# Designing a minibinder against the 3-isopropylmalate dehydratase small subunit

Target, 3-isopropylmalate dehydratase small subunit: MPKVHVFGRDHINTDEIIPARHLTTDVEAELAKFAMEDYDKDFVRRVESGDIVVAGADFGCGSSREHAVWALRGAGVGAVIAPNFARIFYRNAINNGFLALECERVTQAFQDGDEADLDLQGGTITNKRTGEALTFVPVPQFALDVQKAGGWLEYMREQEQRNALQEAGA

Starting minibinder: MSEEKRERIYKIIEYFAALIINLFEELREALESEGDEEEIEELIRLMERLIREMIKDVMEELQ

The two are predicted to dock like this:
Amino acid sequence: MPKVHVFGRDHINTDEIIPARHLTTDVEAELAKFAMEDYDKDFVRRVESGDIVVAGADFGCGSSREHAVWALRGAGVGAVIAPNFARIFYRNAINNGFLALECERVTQAFQDGDEADLDLQGGTITNKRTGEALTFVPVPQFALDVQKAGGWLEYMREQEQRNALQEAGA
Amino acid sequence: MSEEKRERIYKIIEYFAALIINLFEELREALESEGDEEEIEELIRLMERLIREMIKDVMEELQ
Repeated sequence: MPKVHVFGRDHINTDEIIPARHLTTDVEAELAKFAMEDYDKDFVRRVESGDIVVAGADFGCGSSREHAVWALRGAGVGAVIAPNFARIFYRNAINNGFLALECERVTQAFQDGDEADLDLQGGTITNKRTGEALTFVPVPQFALDVQKAGGWLEYMREQEQRNALQEAGA
Repeated sequence: MSEEKRERIYKIIEYFAALIINLFEELREALESEGDEEEIEELIRLMERLIREMIKDVMEELQ
């Protein structure tokens, strides 16, 4: 059951998500060691694979850097949920198959460490402690398939390889 | 059309738009760097498939 990490401030920027001092590498595994470092230095010690970040409005604002998505994904974050996202962060998330989900009131509905039931196709997140369910627009199946592949280009390569193998086996 | 269906369609379009913008940037870079014709053709075919997939998904929601 994924745990929720609540970062309840609006306008958490890309310098807080991945500090510029660490941008000497593009290696996701190295960036992951410092995810959220300038907001919560202990986050990378607590986060487990599949955990959820809940944040305030305009998450990912500031400098446009794909490293912010890579750091969060590399740290094992399964989704970031916020009322809205900075436009370029949102595009970077989609292109990398990383879930950025728009949901109102999410910082009011969760406390740090709460367990959540995330239903991507149904468009709900439920707090297991309180039973409160919030809704978001369901994630389209194509987006889930892209996320599973690790990005849209990876997805397209996998589809072409599967199609070639099926044709050869016929 | 219900508000919920409209929101689902908008989300599909929003998602594909993000991918299409990135693909346009890749194509522009390949053309500016004189990338080989096979690379350019591959990018164009990927763009065609991406647009066709978007249309398919939107049309399924309209049904």

All structures and binding outcomes described here were computed, and none was measured in an experiment.

## Helix 1 and the target surface from Y90 to W152

Step 1, L19K, gave a far poorer predicted binder than the starting design, which was the first incumbent. L19, on the binder's first helix, had rested against target I94, N95, F142 and W152. The lysine variant could not be placed reliably on the target, so its contacts were unknown. A charged amine is costly to bury without a partner, and that probably made it a bad match for this largely hydrophobic site.

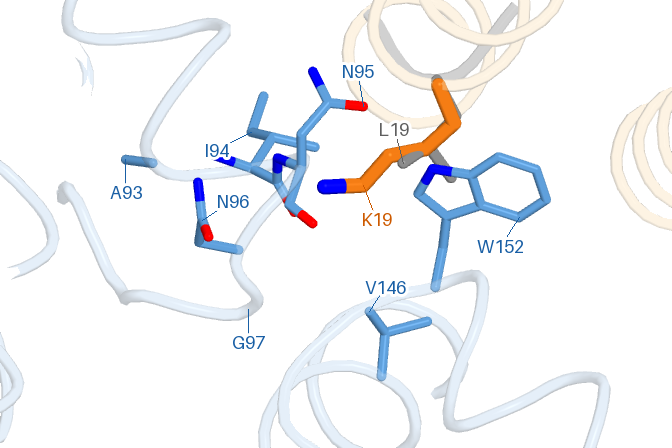
L19K laid onto the earlier design's pose near target I94, N95, V146 and W152, with the old side chain gray, the new one orange and target residues blue. In every panel, a dashed line is a polar contact in that particular model; the discussion ignores those that don't recur across predictions.

In step 2, N22W made a poorer predicted binder. Binder N22 had lain against target N95, and with tryptophan the binding geometry became uncertain. A large ring system may have been hard to fit where a small polar amide had been.

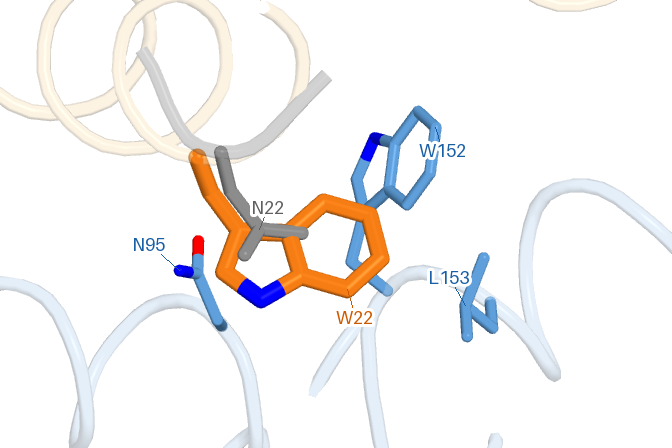
N22W beside target N95, W152 and L153.

Step 3 tried E14D, and the result was a poorer predicted binder. Binder E14 had leaned on target Y90 and hydrogen-bonded to it, despite the like charge of target E102 nearby. No dependable arrangement emerged for the variant. Aspartate keeps the charge but is one methylene shorter, so it may have failed to reach Y90. It also favors helices less than glutamate does.

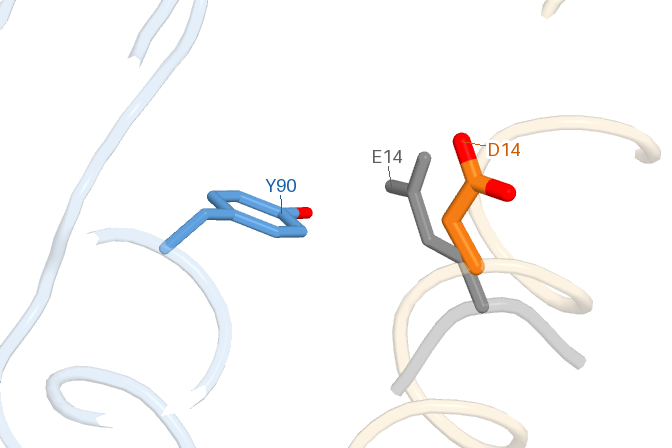
E14D next to target Y90.

Y15H, in step 4, yielded a poorer predicted binder. The binder's tyrosine had sat against target I94 and A143, whereas the histidine variant had no well-defined position on the target. A smaller, more polar ring plausibly covered these nonpolar side chains less well.

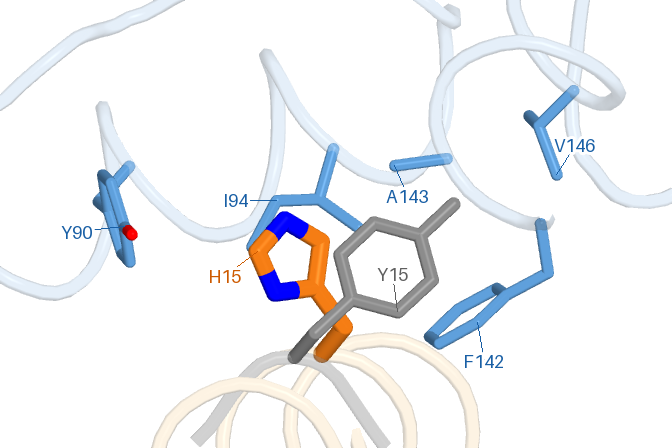
Y15H among target Y90, I94, F142, A143 and V146.

With E7R in step 5, the design was about as good a predicted binder as the incumbent, and the edit was not kept. Binder E7 had contacted V137 in a target loop, and arginine only grazed it. Tolerance of a charge reversal suggested that this position near the start of helix 1 contributed little.

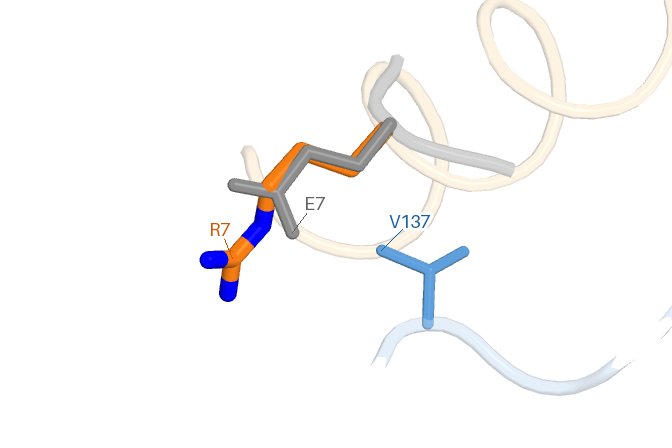
E7R near target V137.

Step 6 combined K11Y+E14F and produced a far poorer predicted binder. Binder K11 had formed a salt bridge with target E102 and lain along target V137 and P140, and both K11 and E14 had hydrogen-bonded to target Y90. The variant's placement was unresolved. Neither ring could supply a salt bridge, and phenylalanine has no hydroxyl or carboxylate to offer Y90. Disruption of this polar network was a likely cause, though the loss could not be assigned to either edit.

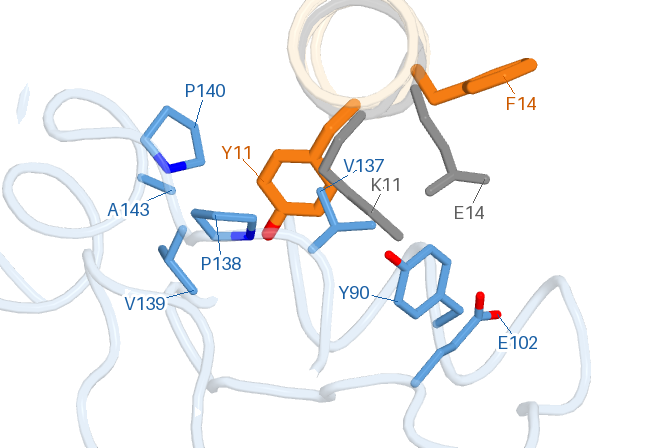
K11Y+E14F with target Y90, E102, V137 and P140.

## Helix 2 near target E160

Step 7, R49K, left the design an essentially unchanged predicted binder. R49, on the binder's second helix, had made a salt bridge with target E160. Lysine preserved the bridge and added a contact with target M156, but the incumbent stayed.

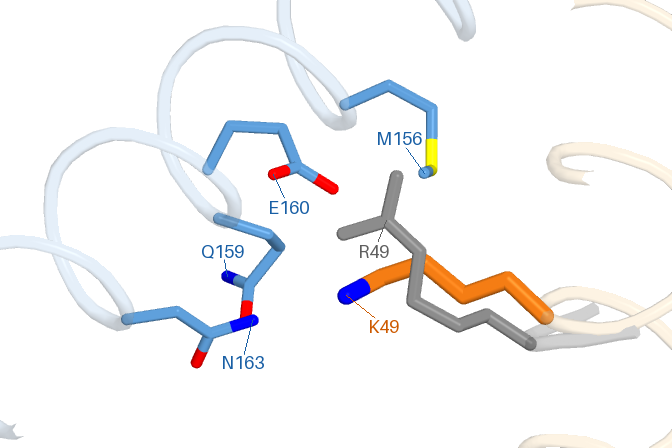
R49K near target M156, Q159, E160 and N163.

In step 8, R49Q gave a predicted binder on a par with the incumbent, and it too was set aside. The neutral glutamine gave up the bridge to target E160 and rested against target M156. The charge pair thus appeared dispensable, perhaps because water competes well for exposed charges, or because the new contact compensated.

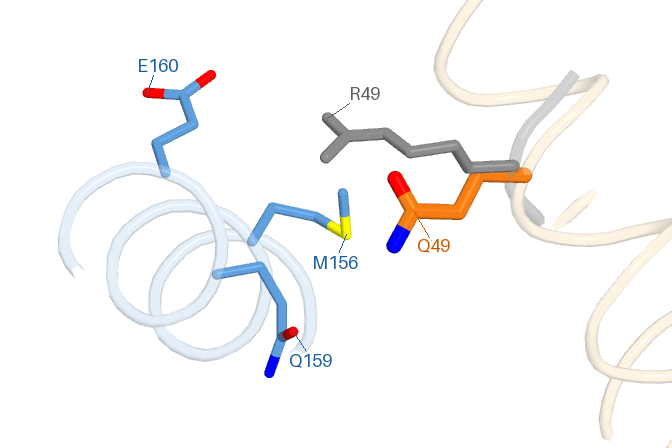
R49Q near target M156, Q159 and E160.

## Helix 1 at target F142 and R91

F16L was step 9, and it made a poorer predicted binder. Binder F16 had met the ring of target F142, and the leucine variant could not be positioned with any certainty. Leucine is also hydrophobic, so the result suggested that the size or flat face of the aromatic ring mattered.

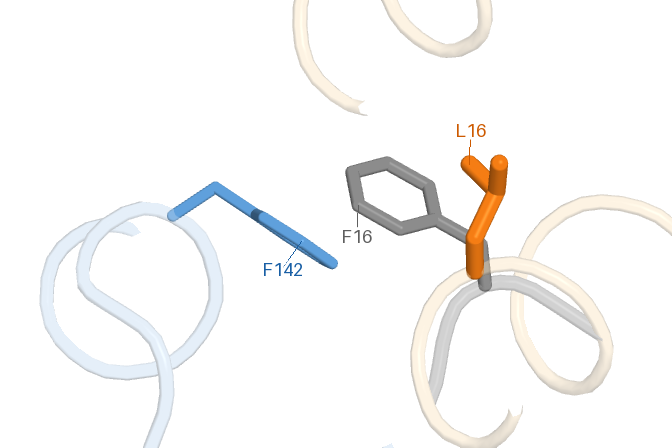
F16L beside target F142.

Step 10 introduced I21K, giving a far poorer predicted binder. Binder I21 had lain against target R91, and the variant had no trustworthy bound structure. Arginine can offer its aliphatic stem to a hydrophobic neighbor, but a lysine would bring a second positive charge close to its tip. Repulsion and lost packing were both plausible causes.

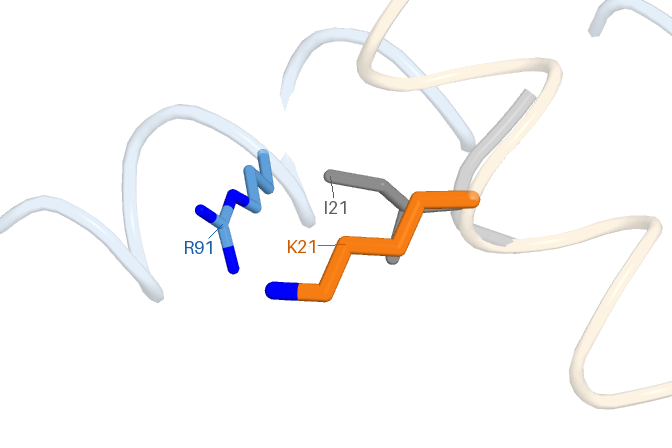
I21K laid onto the earlier design's pose, next to target R91.

## The target helix from W152 to E160

In step 11, L46F produced a far better predicted binder and became the incumbent. L46, on binder helix 2, had touched target W152 and M156. Phenylalanine kept M156 and, in place of W152, reached L153, R157 and E160 along the same target helix. Salt bridges also appeared between binder E42 and target R157 and between binder R45 and target E160. The larger ring seemed to seat helix 2 more fully against the target, bringing the neighboring charges within range.

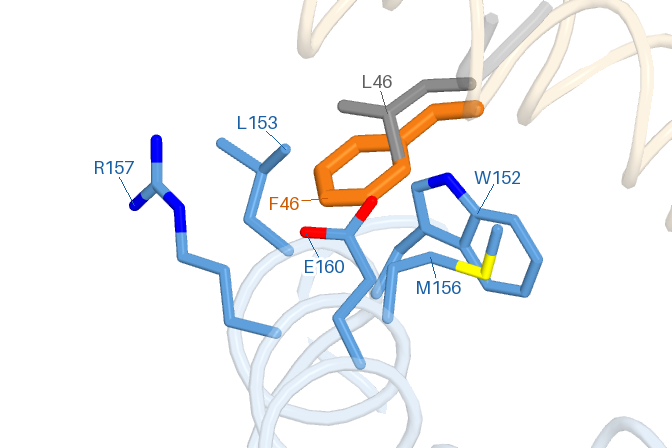
L46F against target W152, L153, M156, R157 and E160.

Step 12 added L50K to this new incumbent and gave a far poorer predicted binder. Binder L50 had nestled against target F142 and W152. Lysine left both for target Y155, which it touched and hydrogen-bonded. Other contacts shifted, and binder L19 lost target I94 and N95, while binder E42 no longer lay against target R157. The new hydrogen bond apparently could not repay the loss of hydrophobic packing.

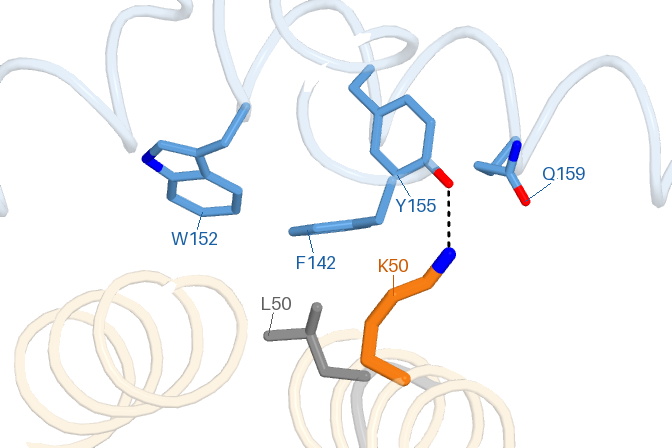
L50K with target F142, W152, Y155 and Q159.

A far poorer predicted binder came from L23F in step 13. Both leucine and phenylalanine at this helix 1 position contacted target W152, and binder N22 and E26 now did so as well. Binder Y15 also gained target F142. However, binder E7 lost target V137, E42 lost its packing against target R157, and the bridge from R45 to target E160 broke. The extra bulk may have nudged the binder out of register, weakening both ends of the interface.

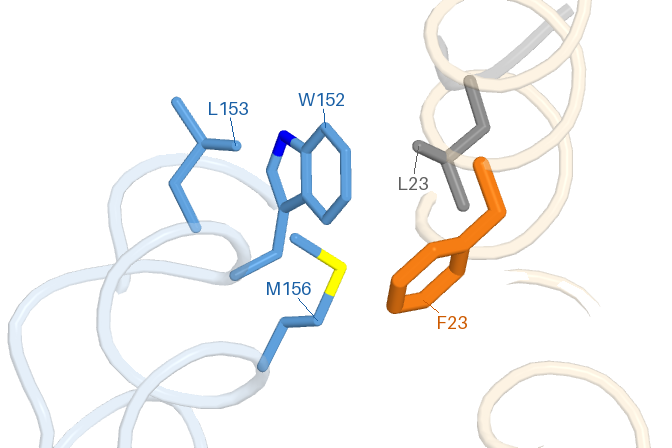
L23F beside target W152, L153 and M156.

## Both helices around target F142 and M156

Step 14, E53K, gave a far better predicted binder, and the edit was carried forward alongside L46F. E53, on binder helix 2, had only brushed target F142, and lysine had no persistent target contact. Elsewhere, binder Y15 gained target F142 and binder E26 gained target W152. Binder F46 exchanged target L153 and R157 for Y155, and binder E42 lost its packing against R157. These contacts did not explain so large a gain, although the charge reversal could have acted through longer-range electrostatics or on the binder's own helix.

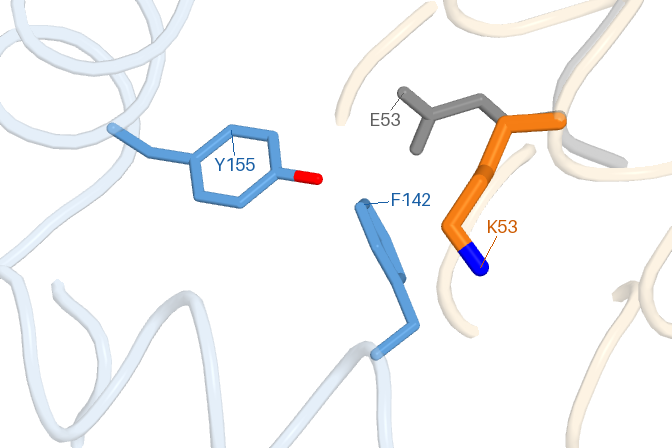
E53K near target F142 and Y155.

In step 15, L19Y+R49L made a better predicted binder, and both edits joined the incumbent. Binder Y19 kept leucine's contacts with target I94, N95, F142 and W152, reached target V146, and added a backbone hydrogen bond with N95. Binder R49 had by then been only loosely in touch with the region around target E160, whereas L49 settled against target M156.

Binder N22 also gained a hydrogen bond to target W152, binder F46 returned to W152, and binder E42 returned to target R157. The contacts of Y15, E26 and F46 gained in step 14 disappeared. Unlike the earlier lysine, tyrosine offered the hydrophobic site at position 19 a larger, uncharged surface, while leucine suited the nonpolar target methionine. Either edit, or both, could have supplied the improvement.

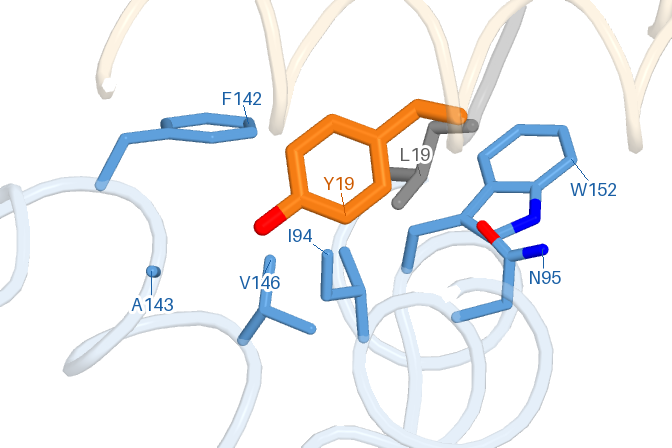
L19Y among target I94, N95, F142, A143, V146 and W152.

Step 16 paired E42T+L49M, and the outcome was a far poorer predicted binder. Binder E42 had rested against target R157 and formed a salt bridge with it, whereas threonine touched target M156 instead. Methionine at 49 kept the M156 contact and added target Y155. On helix 1, R8 lost target P138, and A18 and Y19 lost their backbone hydrogen bonds with target N95. Since position 49 had accepted other side chains, the lost bridge or threonine's weaker helix preference was a reasonable suspect, but neither edit was tested alone.

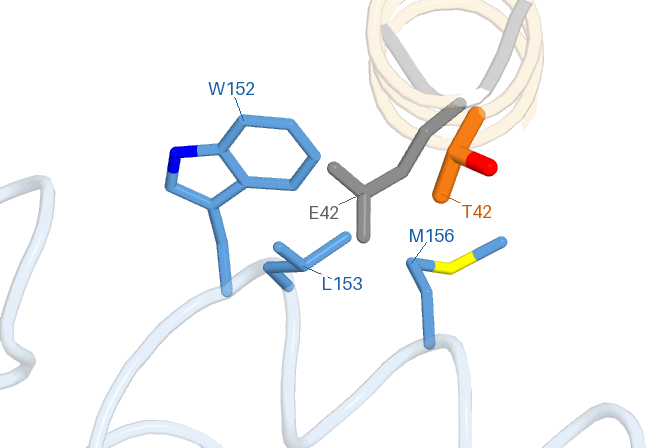
E42T, with the old binder laid onto the new pose, near target W152, L153 and M156.

## The whole interface

The best design was that of step 15, carrying L19Y+L46F+R49L+E53K. It was a far better predicted binder than the start, and its interface was modelled with confidence.

Final sequence: MSEEKRERIYKIIEYFAAYIINLFEELREALESEGDEEEIEELIRFMELLIRKMIKDVMEELQ

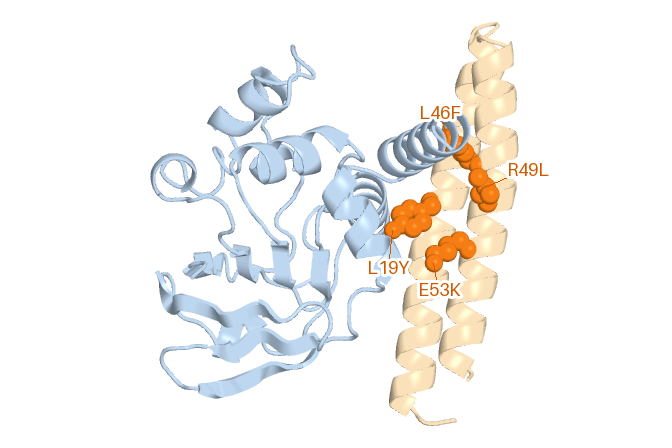
The whole final complex, with the target pale blue, the binder pale orange and the side chains that differ from the start shown as orange spheres.

The predictions favored a hydrophobic center over target I94, F142, V146, W152 and M156. On binder helix 1, this meant aromatic rings at 15 and 16, a large uncharged residue at 19 (tyrosine in the best design) and leucine at 23. On helix 2, it meant phenylalanine at 46 and leucine at 50.

Around that center, they favored polar residues with enough reach: binder K11 and E14 at target E102 and Y90, and probably binder E42 and R45 at target R157 and E160. A small amide suited binder position 22 beside target N95 and W152. Lysine was preferred to glutamate at 53, for unclear reasons, while positions 7 and 49 tolerated changes of charge.

The changes to avoid, by these predictions, were lysine at binder positions 19, 21 or 50, smaller side chains at 14, 15 or 16, bulky rings at 22 or 23, and aromatic replacement of the charged pair at 11 and 14.